Student: A tyrosine on one strand of this target, a glutamine cyclotransferase from Alphaproteobacteria, meets two loops of a nanobody.

The target sequence is: MLDLKTLALAAVVGLSPLSTAQAQAVAPPVEVADVTRYGYRVVKIYPHDPKAFTEGLFFLDDALYESTGMNGESVIRKVDLDTGKVERQFDMAPEYFGEGIAPWKDRIIGLTWKHGKAFVLDRHSFRSEGNLSYTGEGWGLTHDNQNLIMSDGTDRLRILDPDNFNVVREVPVTIRGKSLDYINELEWIDGAIYANIWQTDYIVRIDPQSGVVTGVIDLSGLLSYAPRPVGNVDVLNGIAYDPRRKRLFVTGKYWPALFEIELVAPTAQ

The starting nanobody is: QLQLVESGGGLVQAGGSMRLSCAASRNIRQYIVGWHRQAPGKQRELVAKILSDRTEYADSVKGRFTISRDNTKNTVYLQMNSLKVEDTAVYYCAAYDIVLLETYWGQGTQVTVSS

Modelled complex:
Amino acid sequence: MLDLKTLALAAVVGLSPLSTAQAQAVAPPVEVADVTRYGYRVVKIYPHDPKAFTEGLFFLDDALYESTGMNGESVIRKVDLDTGKVERQFDMAPEYFGEGIAPWKDRIIGLTWKHGKAFVLDRHSFRSEGNLSYTGEGWGLTHDNQNLIMSDGTDRLRILDPDNFNVVREVPVTIRGKSLDYINELEWIDGAIYANIWQTDYIVRIDPQSGVVTGVIDLSGLLSYAPRPVGNVDVLNGIAYDPRRKRLFVTGKYWPALFEIELVAPTAQ
Amino acid sequence: QLQLVESGGGLVQAGGSMRLSCAASRNIRQYIVGWHRQAPGKQRELVAKILSDRTEYADSVKGRFTISRDNTKNTVYLQMNSLKVEDTAVYYCAAYDIVLLETYWGQGTQVTVSS
Repeated sequence: MLDLKTLALAAVVGLSPLSTAQAQAVAPPVEVADVTRYGYRVVKIYPHDPKAFTEGLFFLDDALYESTGMNGESVIRKVDLDTGKVERQFDMAPEYFGEGIAPWKDRIIGLTWKHGKAFVLDRHSFRSEGNLSYTGEGWGLTHDNQNLIMSDGTDRLRILDPDNFNVVREVPVTIRGKSLDYINELEWIDGAIYANIWQTDYIVRIDPQSGVVTGVIDLSGLLSYAPRPVGNVDVLNGIAYDPRRKRLFVTGKYWPALFEIELVAPTAQ
Repeated sequence: QLQLVESGGGLVQAGGSMRLSCAASRNIRQYIVGWHRQAPGKQRELVAKILSDRTEYADSVKGRFTISRDNTKNTVYLQMNSLKVEDTAVYYCAAYDIVLLETYWGQGTQVTVSS
């Protein structure tokens, strides 16, 4: 039943072995921005529901908000960070596959994968307040305090008017001058867009105006810190940020743990 | 650095079967992993590649070769059936990082198909 996320088109990936060279007689290509590669340090481990197919995550007012996928199992819920206890939940009808979520004022907006429909909930009561429409697939959602920002697994981000979901602008995402596909769950952190890249252990940092990737966070090995036994897990997905305490949270689909991490910059030389 | 080690090559009669393995030093899920081959005097060509559950094959091997992945062992396999003399080549495992745009190569393993 879960066909399209698992069938996300293998990006046709040309090998680009070594060509970042510039300085040619032909009109120069757009200059390739330098990309900082970060490692990580695990600060703390929190409970995470190992049955959650995590598609969206954010932190607000000392609570974690999570959306999950899978038809018949999709929910949006408020979760106590420390205990993992579900404090409030909205159940989607069985035909929907839940995707990314974002807060907007006193609302939560939640995408669906293939129905072009976003749920709008009162953030406090979780009562449905209607729906918004969009074209194509919905994957990740966040906001920059002015507009919503939506991914759909392609190399483009849609900047949306939060009142009507009209597309204000599209932002092509590139890394070292090449398009970057598979943009998934999103989070707005300190003026930049952080994104899971589907199928990888990477989170990328994207400049919101240019769409240029400026950083890559390599989360390889993160699950080895989880309490054992680790069951069947799926990909890294889900980014939440607490701006008051500057805490960065990450998790994954069916992961038994949610991690608070700090980024570790490369050694300068 | 990601390290790739191929194994399983050797001599096989035409019509036979052989399985190549590519063991990776760390998680290979995030890479497009492919098998390439280079016959004497020819350019290296892609034979098969895999990302997630999506596979792609060169026309010359469709229906005869199968690429598969075991993420728990960080290993990618190439099952080669109905082998032909023209399949004789050095076979290389390659992993392409779609985010960092970096390619890592194994050392290669010789496959020789005798008639």

Tutor: That is target Tyr202, numbering each chain sequentially rather than by an antibody scheme. All structures and binding outcomes here are computed, not measured. Each nanobody mutant is compared with the reference, the best design so far.

Student: Binder Thr103 in CDR3 has no stable target contact. Does p.Thr103Val hurt binding?

Tutor: No, predicted binding is essentially unchanged, so the reference stays. Valine finds no stable partner either, which may explain the tolerance.

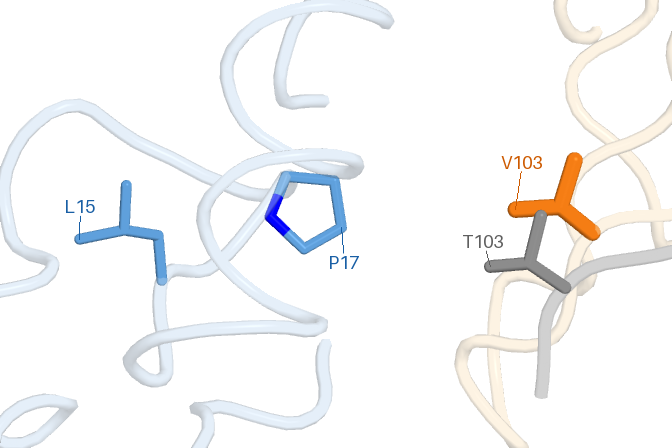
The p.Thr103Val site, with the old side chain gray, the new one orange, and target Leu15 and Pro17 blue. Only one of the repeated predictions is pictured each time, with dashes for its possible hydrogen bonds; a bond that most other predictions lack is treated as absent in the text.

Student: Arg29 in CDR1 lies against target Gln199 and Val235 and forms a salt bridge with Asp234. Suppose p.Arg29Gly were introduced. What would happen?

Tutor: Binding is predicted to weaken. Glycine only grazes target Gln199, and the binder shifts. Losing both the charge and the long side chain is the likely cost.

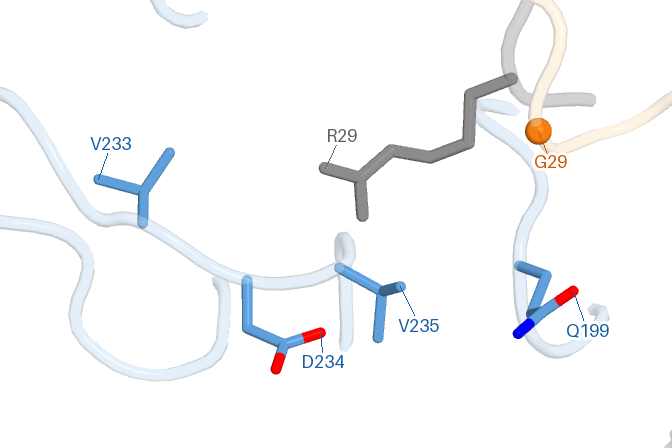
The p.Arg29Gly site with target Gln199, Val233, Asp234 and Val235.

Student: Ile32 in CDR1 has no consistent partner. Would you expect p.Ile32Leu to help engagement?

Tutor: No, modelled engagement seems unaffected. Leucine also lacks a partner. The binder moves and its Leu51 leaves target Tyr182, apparently at little cost.

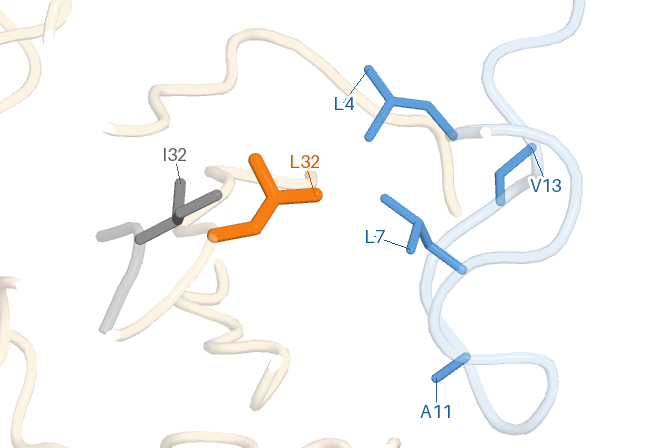
The p.Ile32Leu site with target Leu4, Leu7, Ala11 and Val13.

Student: Asp97 in CDR3 rests against target Tyr202 and hydrogen-bonds to it, while binder Arg29 pairs with target Asp234. Does p.Arg29Pro with p.Asp97Ser hurt binding?

Tutor: Yes, predicted binding falls sharply. No reliable binding arrangement emerges, so there are no new contacts to read. Proline removes a charge and constrains the backbone, but this pair cannot apportion blame.

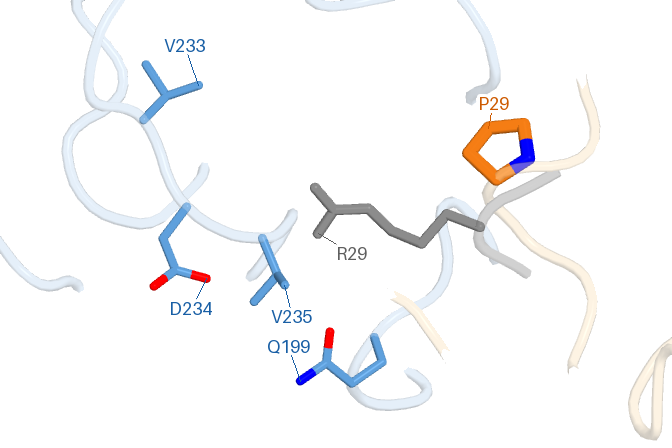
The p.Arg29Pro site with target Gln199, Asp234 and Val235.

Student: Suppose p.Asp97Ser came alone, changing just that partner of target Tyr202?

Tutor: Predicted binding is again far weaker, with no dependable placement, so this substitution suffices to do the damage. Serine can hydrogen-bond, but may be too small to lie against the ring.

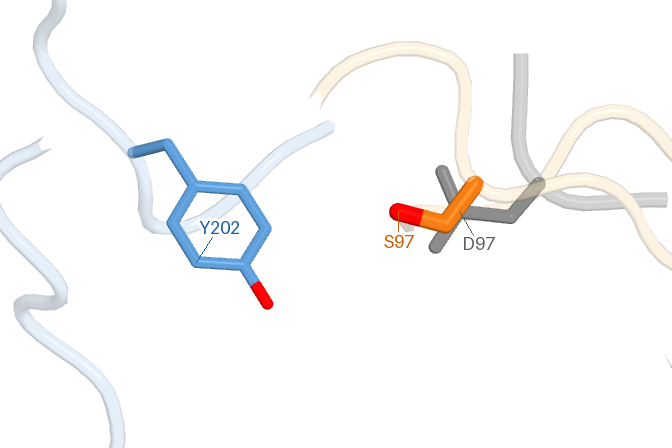
The p.Asp97Ser site with target Tyr202.

Student: Gln30 in CDR1 touches target Thr200 and Tyr202, hydrogen-bonding to that tyrosine and the Asp201 backbone. Should p.Gln30Ser help?

Tutor: No, it is expected to hinder engagement. Serine keeps those contacts except the tyrosine hydrogen bond, probably for lack of reach. The binder shifts, losing Arg29's salt bridge and Leu51's packing, although its Glu102 gains a salt bridge to target Arg176.

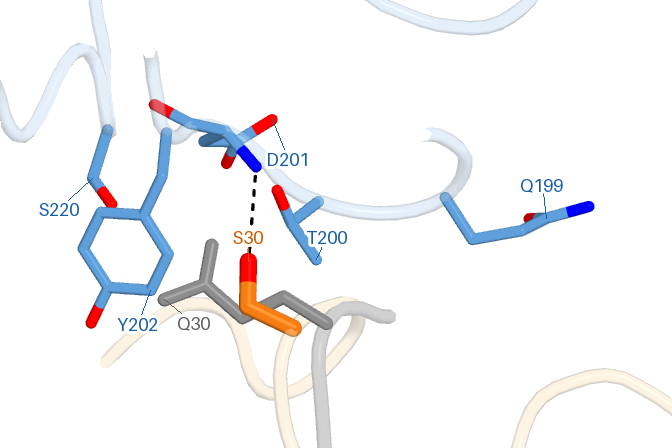
The p.Gln30Ser site with target Thr200, Asp201 and Tyr202.

Student: Leu100 in CDR3 nestles against target Arg37, Tyr202 and Val216, and its backbone hydrogen-bonds to Arg176. Does p.Leu100Lys hurt, combined with p.Arg29Met at the CDR1 salt bridge?

Tutor: Yes, severely, in the prediction, and the binder's position becomes uncertain. Methionine cannot form that bridge, and lysine may repel target Arg37. Either could contribute.

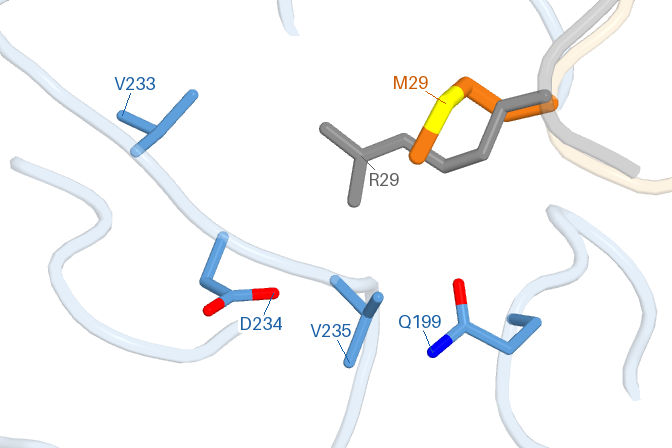
The p.Arg29Met site, with the mutant laid onto the earlier design's pose, beside target Gln199, Asp234 and Val235.

Student: Binder Ile32 lacks a steady contact, and Tyr96 in CDR3 only brushes target Lys178. What would p.Ile32Val with p.Tyr96His do?

Tutor: Probably little at all to computed binding. Neither new residue holds the target. Yet the binder shifts, losing Arg29's salt bridge, Leu51's packing and Val99's contact with target Val216. The contacts don't explain why this costs so little.

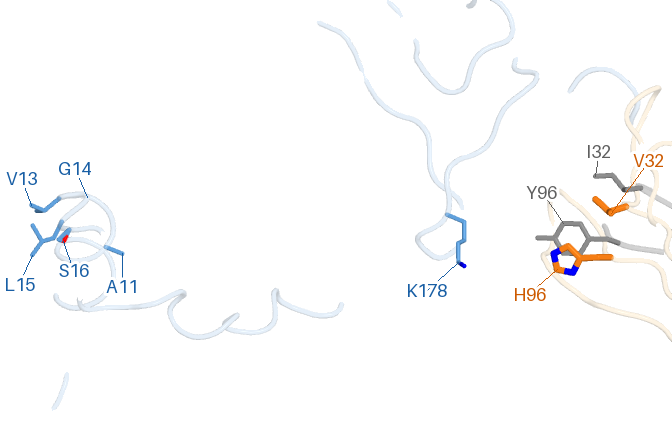
The p.Tyr96His and p.Ile32Val sites with target Ala11, Val13, Leu15 and Lys178.

Student: Would you expect p.Arg29Gly and p.Gln30Ser together to help, replacing the CDR1 partners of target Asp234 and Tyr202?

Tutor: No, predicted engagement is far poorer, and no convincing placement remains. The drop exceeds that of either alone, suggesting that each residue holds the loop on the target when its neighbour is shortened.

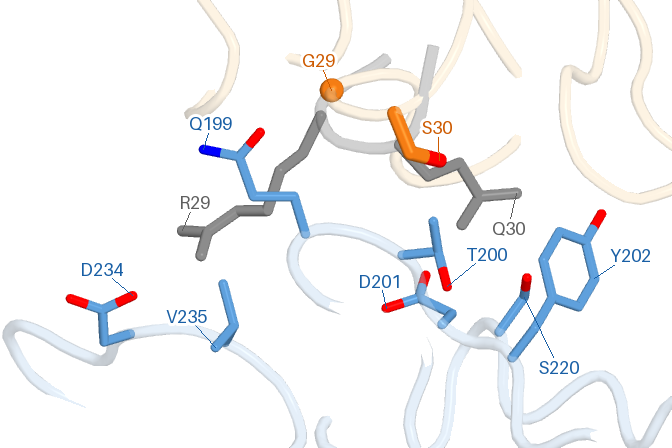
The p.Gln30Ser and p.Arg29Gly sites with target Thr200, Asp201, Tyr202 and Asp234.

Student: Asp53 in CDR2 has no stable partner, while binder Leu100 touches target Arg37, Tyr202 and Val216. Does p.Asp53Thr with p.Leu100Glu hurt?

Tutor: Yes, modelled binding drops steeply, so the starting design remains the reference. Without a trustworthy complex, contacts cannot explain the loss, and neither substitution can be singled out.

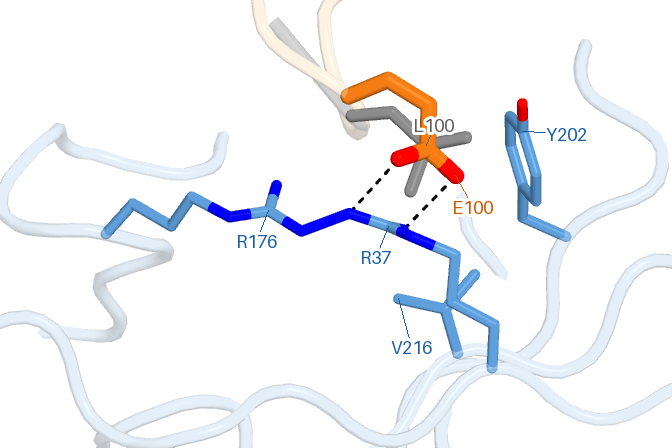
The p.Leu100Glu site with target Arg37, Arg176, Tyr202 and Val216.

Student: Ser52 in CDR2 hardly reaches target Gln199, and binder Asp97 hydrogen-bonds to target Tyr202. Suppose p.Ser52Thr and p.Asp97Ile were introduced?

Tutor: Binding is predicted to improve, and this mutant becomes the reference. Thr52 fits against target Tyr182, Trp198 and Gln199, while Ile97 lies on target Tyr202 without a hydrogen bond. As the binder moves, its Asp53 gains contacts with target Tyr182 and Trp198, but its Arg29 loses packing and Gln30 its tyrosine hydrogen bond. Extra nonpolar surface against aromatic rings plausibly helps, though neither substitution is isolated.

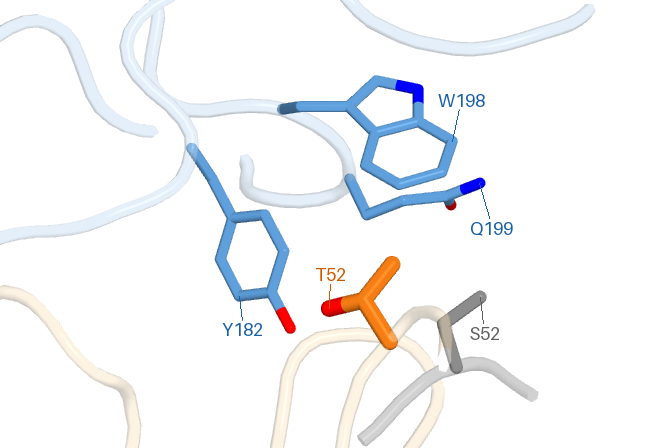
The p.Ser52Thr site, with the old binder laid onto the new pose, beside target Tyr182, Trp198 and Gln199.

Student: Binder Ile97 now touches target Tyr202, and Glu102 in CDR3 has no steady partner in this reference. Would p.Ile97Asn with p.Glu102Asp help?

Tutor: No, the pair is predicted to hinder engagement. Asn97 touches and hydrogen-bonds to target Tyr202, as does binder Gln30, while Asp102 stays unengaged. In CDR2, Thr52 leaves target Trp198 and Asp53 leaves target Tyr182. Added hydrogen bonds thus guarantee nothing. Nonpolar bulk may suit position 97 better, though the second substitution could matter too.

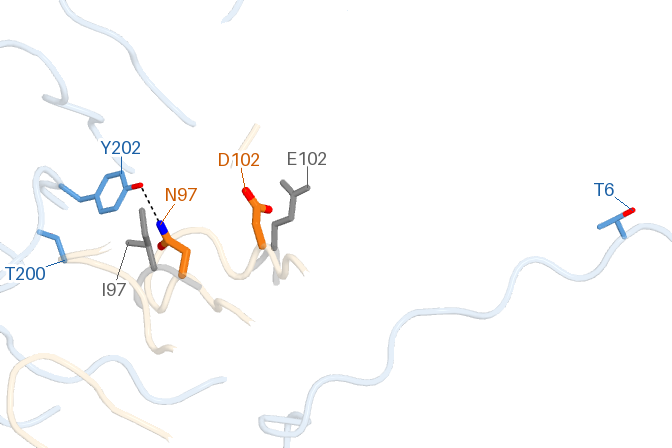
The p.Ile97Asn and p.Glu102Asp sites with target Thr6, Thr200 and Tyr202.

Student: Arg54 in CDR2 forms a salt bridge with target Asp181 and a hydrogen bond with Tyr182, whereas binder Thr103 holds nothing steadily. Does p.Arg54Gly with p.Thr103Leu hurt?

Tutor: Yes, predicted binding is far worse, with no settled arrangement. Losing the arginine is the likelier cause, since position 103 tolerates valine, but leucine there is not examined alone.

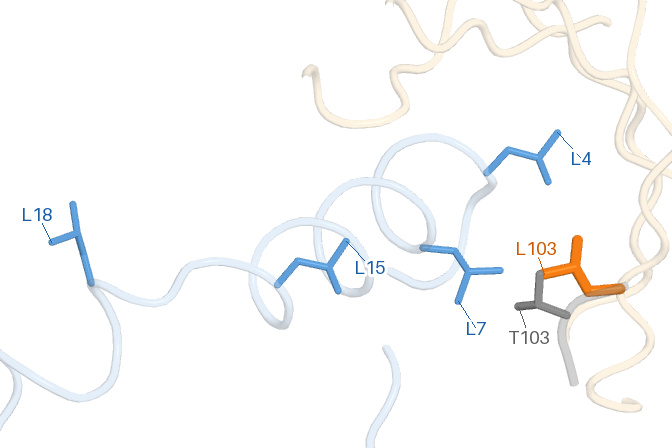
The p.Thr103Leu site with target Leu4, Leu7, Leu15 and Leu18.

Student: Leu101 in CDR3 leans on target Arg176. What would happen with p.Leu101Tyr?

Tutor: Binding is expected to improve, making this the reference. Tyrosine keeps that contact, and its flat ring may suit the arginine's planar charged group. The binder shifts, and its Val99 gains a backbone hydrogen bond to that arginine while its Asp53 leaves target Trp198.

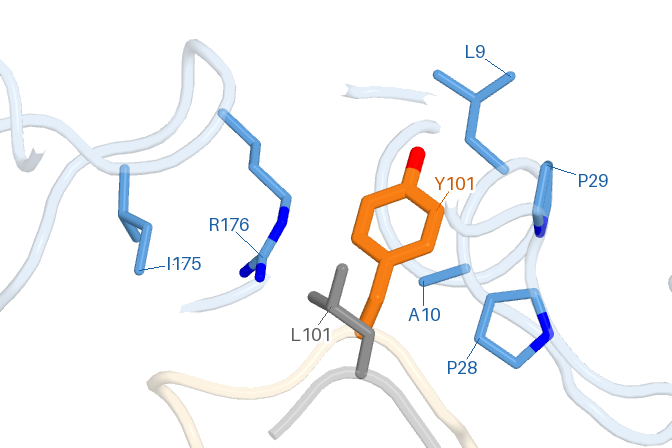
The p.Leu101Tyr site with target residues including Ile175 and Arg176.

Student: Binder Thr52 meets target Tyr182, Trp198 and Gln199, and binder Leu100 meets target Arg37 and Tyr202. Would you expect p.Thr52Gly with p.Leu100Glu to help?

Tutor: Yes, predicted engagement improves, and both are kept. Glu100 forms a salt bridge with target Arg37 and both touches and hydrogen-bonds to Tyr202. Gly52 only skims the target, and the binder resettles: its Ile32 reaches target Tyr182, its Leu51 reaches Gln199, its Asp53 leaves Tyr182, and its Arg54 trades Asp181 for Glu137.

Charge pairing may help, and glycine may make room for the move. But the same glutamate fares badly alongside p.Asp53Thr in the starting design, so any benefit seems to depend on its surroundings.

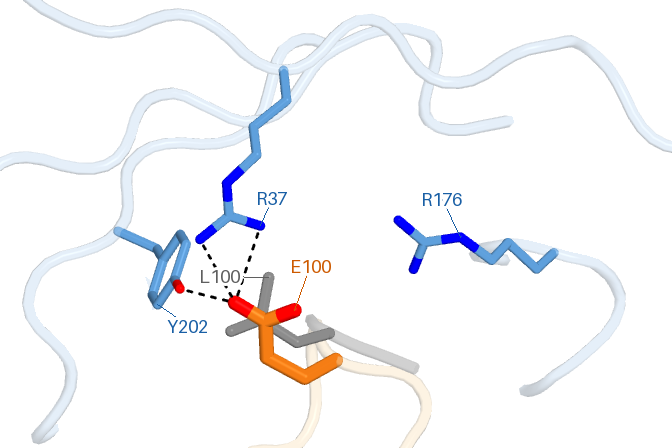
The p.Leu100Glu site with target Arg37, Arg176 and Tyr202.

Student: Which design ranks highest overall?

Tutor: This one, predicted to bind far better than the start. Relative to that design it carries p.Ser52Gly, p.Asp97Ile, p.Leu100Glu and p.Leu101Tyr.

Its sequence is: QLQLVESGGGLVQAGGSMRLSCAASRNIRQYIVGWHRQAPGKQRELVAKILGDRTEYADSVKGRFTISRDNTKNTVYLQMNSLKVEDTAVYYCAAYIIVEYETYWGQGTQVTVSS

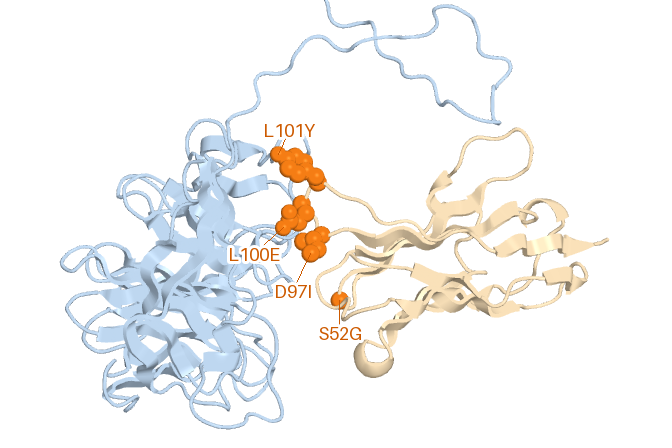
The whole final complex, with the target pale blue, the binder pale orange, and side chains that differ from the start as orange spheres.

Student: So what does this target want from a binder?

Tutor: The predictions favor a CDR3 that surrounds target Tyr202 with nonpolar Ile97 and Val99, plus Glu100, which in this setting also pairs with target Arg37. Binder Ile98 covers target Leu180 to Tyr182, and aromatic Tyr101 rests on and hydrogen-bonds to target Arg176.

In CDR1, they favor positive Arg29 facing target Asp234 and long, polar Gln30 reaching the target's Asp201 backbone. In CDR2, Leu51 and Arg54 lie against the aromatic patch around target Trp198, with the arginine paired to target Glu137.

They disfavor glycine at binder position 29 and serine at 30 or 97. Asparagine at 97, lysine at 100 and glycine at 54 also look risky, though that evidence comes only from paired substitutions.